Nanobody variants against a MarR-type protein from Bacillota

This site on an HTH marR-type domain-containing protein from Bacillota posed a mixed chemical problem. A phenylalanine lay among lysines, arginines and glutamates, so a binder had to cover a hydrophobic ring while accommodating charged groups that are costly to strip of water. None of these nanobodies was made or assayed; all structures and binding effects were computed.

Target sequence: MAKKNAVSLISRIREEANHLLLSELHKRDVTGLAPSHGDLLWALYKFKRLTMKELAEAIYRTKPTVTVLVNKLVSLELIQKQRAAEDSRVTYITLTKKGEELQEVFQEVSDVLNEVVYGDLSSREQVQLEELLEKVLGRF

Starting nanobody: QLQLVESGGGLVQAGGSMRLSCAASGTIIIEAMGWHRQAPGKQRELVAKIADDLTLYDDSVKGRFTISRDNTKNTVYLQMNSLKVEDTAVYYCAAYLEDEPGKEYWGQGTQVTVSS

Predicted complex (target, then binder):
């Protein structure tokens, strides 16, 4: 009989993953970031250029929250804002060269996290875990 | 030089389906690809983007459109189901290179017309 505690387990896993993320970044001399800054940078490493609206959608945050995150990363010179030439109400977000250079650090940290999450799972179990999580996510 | 060639556009009745394709040429590593559209009198807007397994959709097309890439990552597709008259636009393929973040490469566009 299932314990019906999956949501609680997911929440606890997220908290431990966030802790590990920040610890591994600190070891690599990257400090002053919250986990949500990492989510934003990861979205940009993958999508390259996003508007404020697109960032909010990509990281599941409100637009005001994304504004705060963006301002911090701009102050750290990791990302930059560009107003669209065709519509000054639209702001595009891209990586700076300094932000691009951090991608390897974030990839290394991602690899450490993935070893913790998947390293004791068989290949079959890894696929099954992701399939089950996606199935559940699709109910919402 | 990167060239993007769209295909698959045309006329379709509301409720119908259509599949767009965009092939990229050249030897450049393409990190992300996507589709944008521009309706008459409106600005070009994002429809969908794909990078690796990650996808992003505009709210107006979620559940109806699906973006995908082939195994070479140089061809992107847009499957458009349950088409509405509001989907009428020129659809542009876009590509984003790993070593030129922020620079967008665009195709010439393909017209999609949805009639009632």
């Amino acid at each position: 009989m299932a314990k019906k505690n999956a949501v609680s387990l997911i929440s606890r896993i997220r908290e431990e993953a966030n802790h590990l993320l920040l610890s591994e970044l600190h070891k690599r001399d990257v400090t002053g970031l919250a986990p949500s800054h990492g989510d934003l940078l990861w979205a940009l490493y993958k999508f390259k250029r996003l508007t404020m609206k697109e960032l909010a959608e990509a990281i599941y945050r409100t637009k005001p929250t994304v504004t705060v995150l963006v301002n911090k990363l701009v102050s750290l010179e990791l990302i930059q804002k560009q107003r669209a030439a065709e519509d000054s109400r639209v702001t595009y977000i891209t990586l700076t060269k300094k932000g691009e250079e951090l991608q390897e650090v974030f990839q290394e940290v991602s690899d450490v996290l993935n070893e913790v999450v998947y390293g004791d799972l068989s290949s079959r179990e890894q696929v099954q875990l992701e399939e089950l999580l996606e199935k559940v996510l699709g109910r919402f | 030089q990167l060239q993007l060639v769209e295909s698959g556009g045309g006329l379709v009745q509301a409720g119908g389906s259509m599949r767009l394709s965009c092939a990229a040429s050249g030897t450049i590593i393409i990190e992300a690809m996507g589709w944008h559209r521009q309706a008459p009198g409106k600005q070009r807007e994002l429809v969908a983007k794909i990078a690796d397994d990650l996808t992003l959709y505009d709210d107006s097309v979620k559940g109806r459109f699906t973006i995908s890439r082939d195994n070479t990552k140089n061809t992107v597709y847009l499957q458009m189901n349950s088409l509405k008259v509001e989907d009428t636009a020129v659809y542009y393929c876009a590509a984003y290179l790993e070593d030129e973040p922020g620079k967008e490469y665009w195709g010439q566009g393909t017209q999609v017309t949805v009639s009632s």

Residues were numbered sequentially along each chain, without an antibody numbering scheme. The starting nanobody served as the working design until a variant outranked it.

Trial 1. Isoleucine went in place of Lys49, a CDR2 residue that lay against target Phe47 and hydrogen-bonded to the backbone of target Arg49. Predicted binding was reduced. No reliable pose emerged, plausibly because a hydrocarbon side chain could not supply that hydrogen bond.

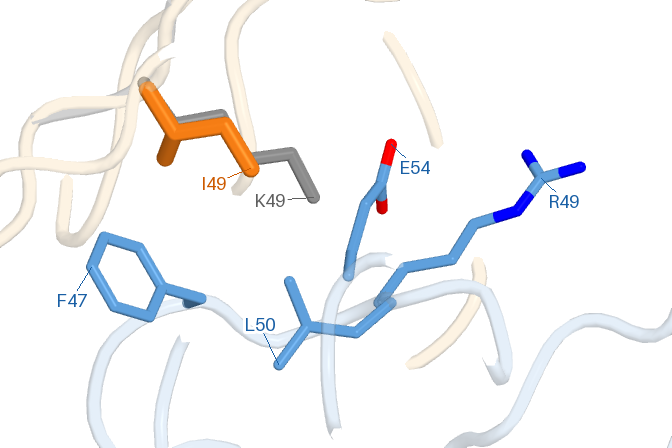
Isoleucine (orange) in place of Lys49 (gray), overlaid on the earlier pose, with target Phe47, Arg49, Leu50 and Glu54 in blue. These views use one predicted model apiece and draw its polar contacts as dashes; a bond that most other predictions lack is treated as absent in the text.

Trial 2. CDR3 received tryptophan in place of both Leu97, which grazed target Lys48, and Pro101, which rested on target Glu100. The variant underperformed in silico. Its placement was uncertain; two bulky rings may have disturbed the loop, though neither could be blamed alone.

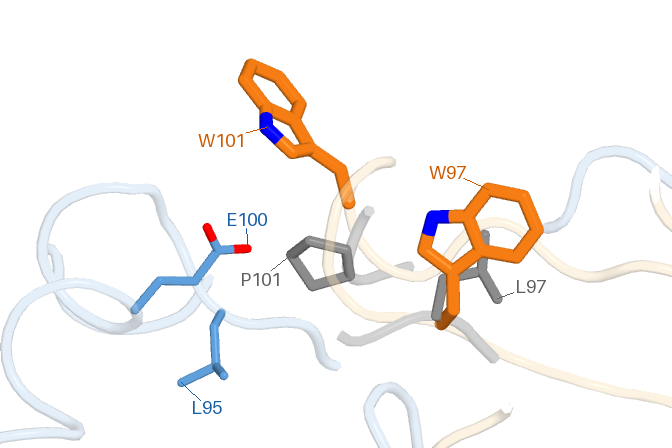
Tryptophans in place of Leu97 and Pro101, with target Leu95 and Glu100.

Trial 3. The swaps were glutamate in place of CDR2 Asp52, which formed a salt bridge with target Lys46, and phenylalanine in place of CDR3 Tyr96, which contacted target Lys48. Predicted binding was essentially unchanged, and neither was kept. Glu52 preserved the bridge, while Phe96 touched target Lys48 and Arg49. Both apparently conserved the chemistry that mattered, and contacts gained elsewhere with target Trp42, Ala43 and Phe47 brought no net benefit.

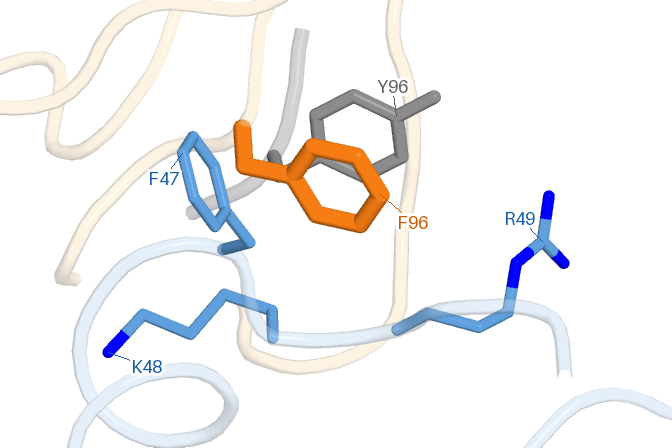
Phenylalanine in place of Tyr96, with target Phe47, Lys48 and Arg49.

Trial 4. Threonine was tried in place of Ile50, a CDR2 residue in marginal contact with target Phe47. It ranked about level and was not adopted. Thr50 was equally peripheral, which may explain the tolerance. Binder Leu54 gained contact with target Trp42, while binder Glu104 stopped packing against target Arg49.

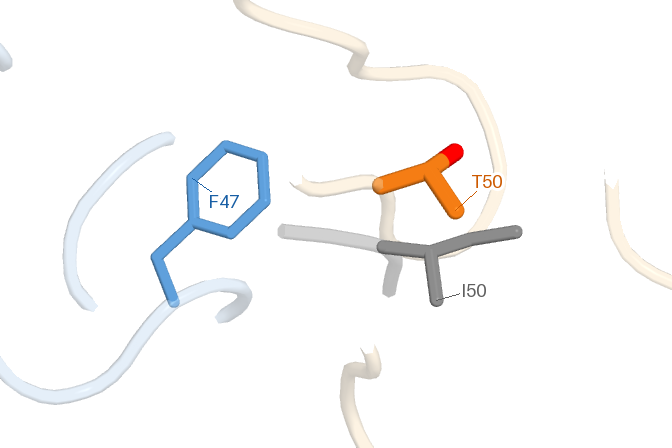
Threonine in place of Ile50, with target Phe47.

Trial 5. Methionine went in place of the same Ile50, at the fringe of target Phe47. The modelled interaction got weaker. With no dependable pose, contacts offered no explanation. The position may prefer a side chain branched near the backbone, as isoleucine and threonine are.

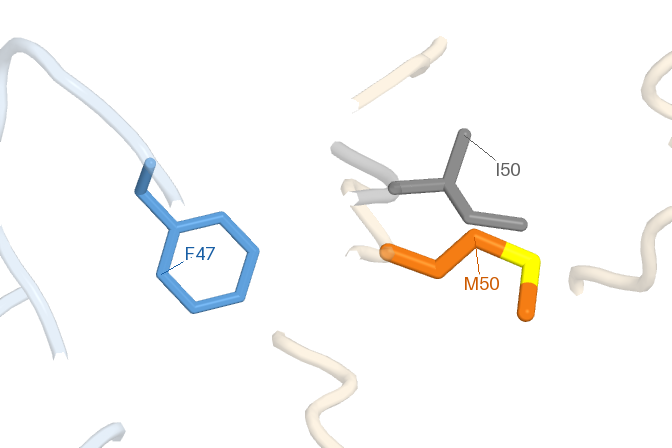
Methionine in place of Ile50, with target Phe47.

Trial 6. CDR2 took asparagine in place of Lys49, the partner of target Phe47 and the Arg49 backbone, and leucine in place of Ala51, which sat against target Lys46 and Phe47. The pair ranked far worse. The nanobody could not be placed reliably. Asparagine may have been too short for the hydrogen bond, or leucine too large for alanine's space; their effects were not separated.

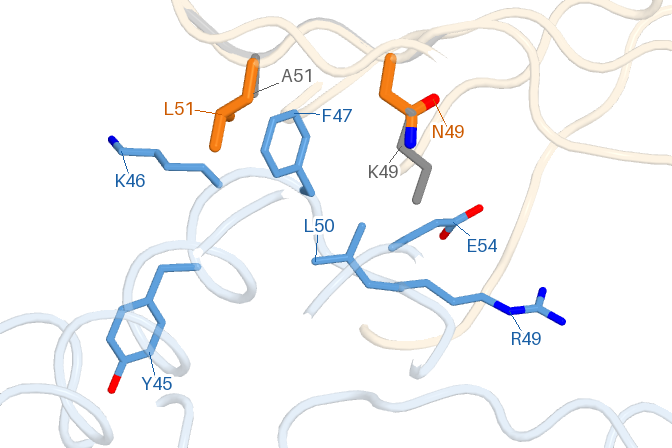
Asparagine in place of Lys49 and leucine in place of Ala51, overlaid on the earlier pose, with target Lys46, Phe47 and Arg49.

Trial 7. Histidine was put in place of CDR2 Leu56, which nestled among target Phe47, Glu54, Glu57 and Ala58. Predicted binding fell sharply. No convincing pose was found, suggesting that a flat, polar ring fitted poorly where leucine had met nonpolar surface, probably including the glutamates' carbon stems.

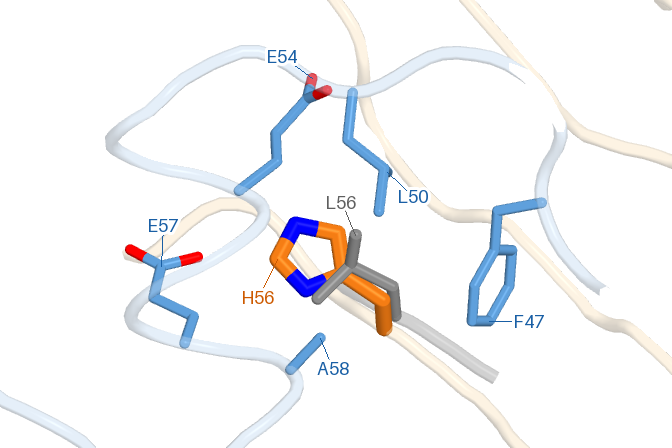
Histidine in place of Leu56, with target Phe47, Glu54, Glu57 and Ala58.

Trial 8. CDR3 received proline in place of Leu97, which only brushed target Lys48. The variant outperformed the start in silico and became the working design. Pro97 remained marginal, but in CDR1, Glu31 gained contact with target Lys46 and Ala32 with target Phe47. Proline restricts the backbone and may have helped the loops settle against the target.

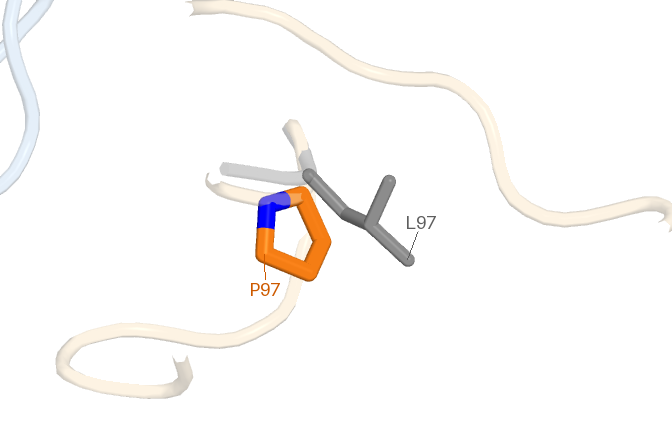
Proline in place of Leu97, with no target residue near enough to draw.

Trial 9. Phenylalanine went in place of Lys49, which by now hydrogen-bonded to the backbones of both target Phe47 and Arg49, and lysine in place of Pro101, the neighbour of target Glu100. The modelled interaction got much weaker. No trustworthy pose remained. Losing those hydrogen bonds was a likely cause, although the CDR3 swap could have contributed.

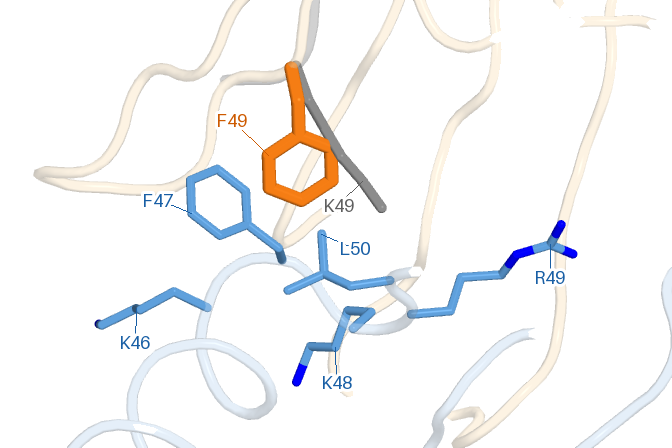
Phenylalanine in place of Lys49, overlaid on the earlier pose, with target Phe47, Lys48 and Arg49.

Trial 10. Glycine was put in place of both CDR1 Glu31, which touched target Lys48 and formed a salt bridge with target Lys46, and CDR2 Asp53, which had no persistent partner. Predicted binding improved, and both swaps were carried forward. Gly31 only skimmed the two lysines, and Gly53 stayed unengaged. Binder Glu98 gained a salt bridge with target Lys48, while binder Leu56 lost contact with target Glu54. Extra room or backbone freedom may have allowed the new pairing, but neither glycine could be credited alone.

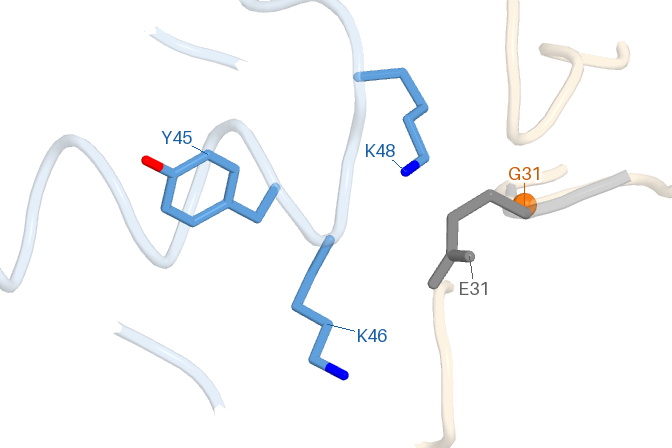
Glycine in place of Glu31, with target Tyr45, Lys46 and Lys48.

Trial 11. Tryptophan was tried in place of Pro97, at the edge of target Lys48. It ranked worse than the working design. Trp97 found no lasting target contact, so the swap probably gave up proline's restraint for nothing in return.

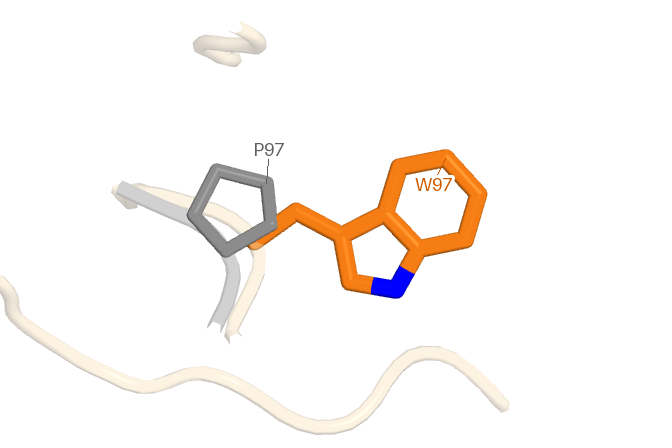
Tryptophan in place of Pro97, with no target residue within drawing range.

Trial 12. The variant carried glutamate in place of Lys49, the hydrogen-bond donor to target Phe47 and Arg49, and isoleucine in place of CDR3 Gly102, which lightly touched target Arg49 and Thr94. It underperformed by a wide margin in silico. Its pose was unresolved. A carboxylate cannot donate hydrogen bonds to backbone carbonyls, and isoleucine may also have crowded CDR3.

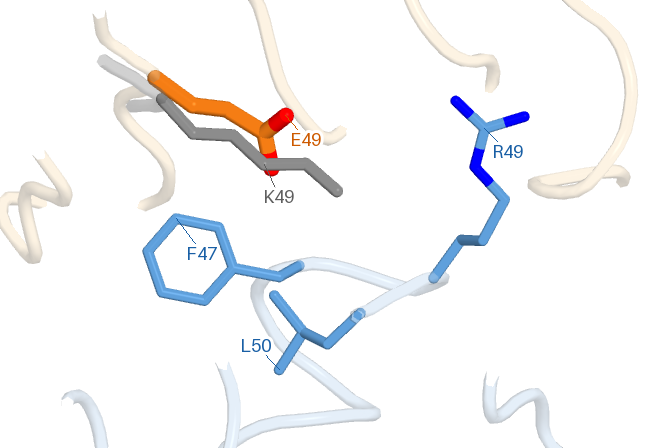
Glutamate in place of Lys49, with target Phe47, Arg49 and Leu50.

Trial 13. Phenylalanine went in place of Leu56, then seated against target Phe47, Glu57 and Ala58. Predicted binding was greatly reduced. The nanobody shifted, bringing Phe56 against target Phe47, Leu50 and Glu54. Binder Lys49 lost its hydrogen bond to target Phe47, and binder Ala51 left target Lys46. New salt bridges to target Glu54 and Lys53 did not compensate. As with histidine, a ring seemed the wrong shape here.

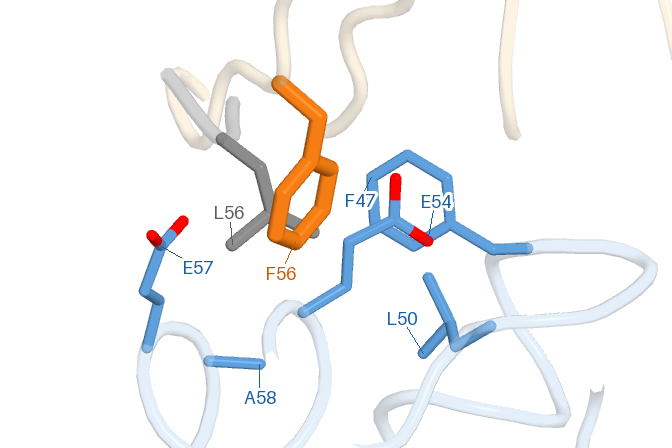
Phenylalanine in place of Leu56, with target Phe47, Leu50, Glu54, Glu57 and Ala58.

Trial 14. CDR3 took alanine in place of Glu104, which formed a salt bridge with target Arg49. The modelled interaction got stronger, and Ala104 joined the working design. Alanine scarcely reached the arginine, but binder Tyr96 now lay against it. Binder Gln43 also met target Arg89, and binder Leu56 regained target Glu54. Removing the acid may have freed the arginine for better interactions.

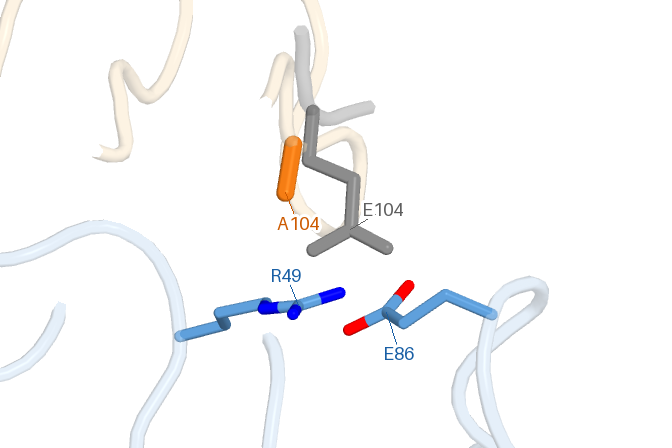
Alanine in place of Glu104, with target Arg49 and Glu86.

Trial 15. The swaps were valine in place of Gly31, which grazed target Lys46 and Lys48, and leucine in place of Asp52, the charge partner of target Lys46. The combination ranked worse. Val31 pressed against target Lys48, which lost its bridge to binder Glu98, and Leu52 hardly reached target Lys46. Losing two salt bridges probably outweighed the added packing.

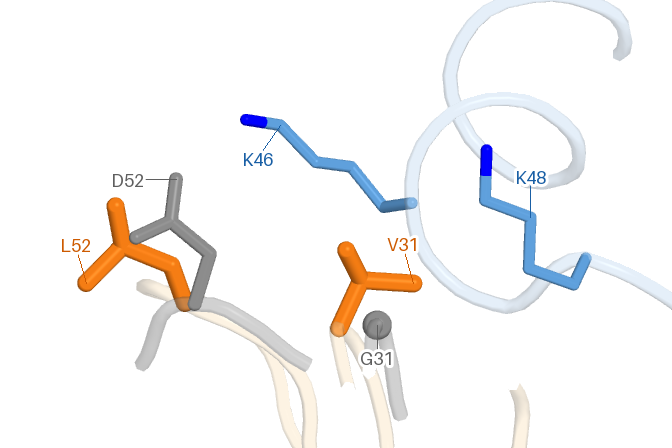
Valine in place of Gly31 and leucine in place of Asp52, with target Lys46 and Lys48.

Trial 16. Aspartate went in place of Ala104, which had little contact with target Arg49. Predicted binding declined. Asp104 packed against the arginine and formed a salt bridge, but the arginine lost its contact with binder Tyr96 and its hydrogen bond to the backbone of binder Gly102. Binder Gln43 moved from target Arg89 to Asp87. Like glutamate, aspartate appeared to compete with a better arrangement.

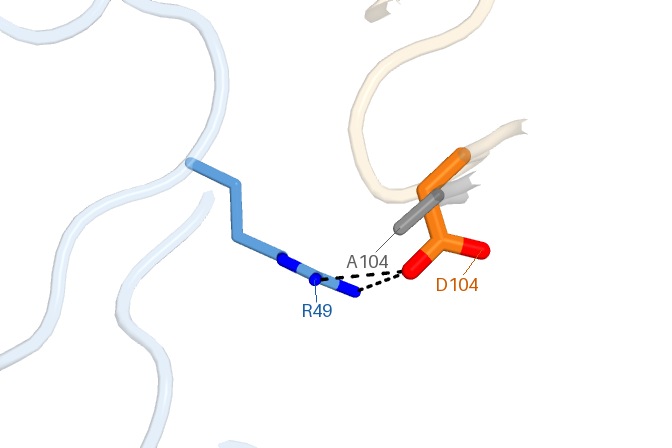
Aspartate in place of Ala104, with target Arg49.

The working design from trial 14 was the best overall and ranked far better than the start, with a confidently predicted interface. It carried glycine in place of Glu31 and Asp53, proline in place of Leu97, and alanine in place of Glu104.

Final nanobody: QLQLVESGGGLVQAGGSMRLSCAASGTIIIGAMGWHRQAPGKQRELVAKIADGLTLYDDSVKGRFTISRDNTKNTVYLQMNSLKVEDTAVYYCAAYPEDEPGKAYWGQGTQVTVSS

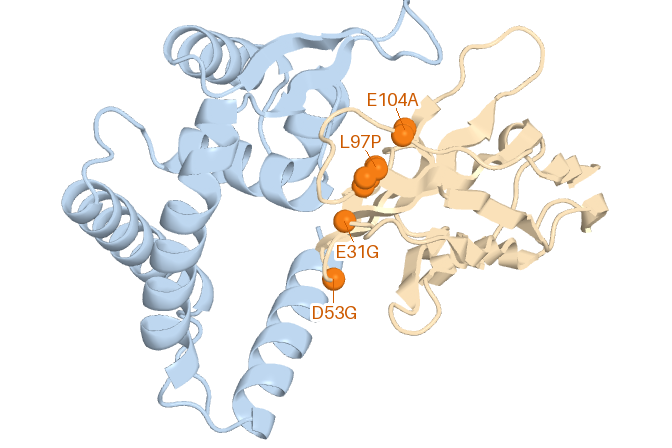
The final complex, with the target pale blue, the binder pale orange and side chains that differ from the start as orange spheres.

The predictions favored a binder whose CDR2 fitted closely around target Phe47, with Lys49 donating hydrogen bonds to the target backbone, Leu56 supplying aliphatic packing, and Ala51 and Leu54 alongside. Around that core, they paired an acid at binder position 52 with target Lys46, and binder Glu98 with target Lys48. They also preferred the binder's glycines at 31 and 53 as a pair, proline at 97, and a small neutral residue at 104, leaving target Arg49 to binder Tyr96 and the Gly102 backbone. They disfavored every variant lacking Lys49, as well as rings at 56, methionine at 50, tryptophan at 97 and acids at 104, even though those acids formed a salt bridge.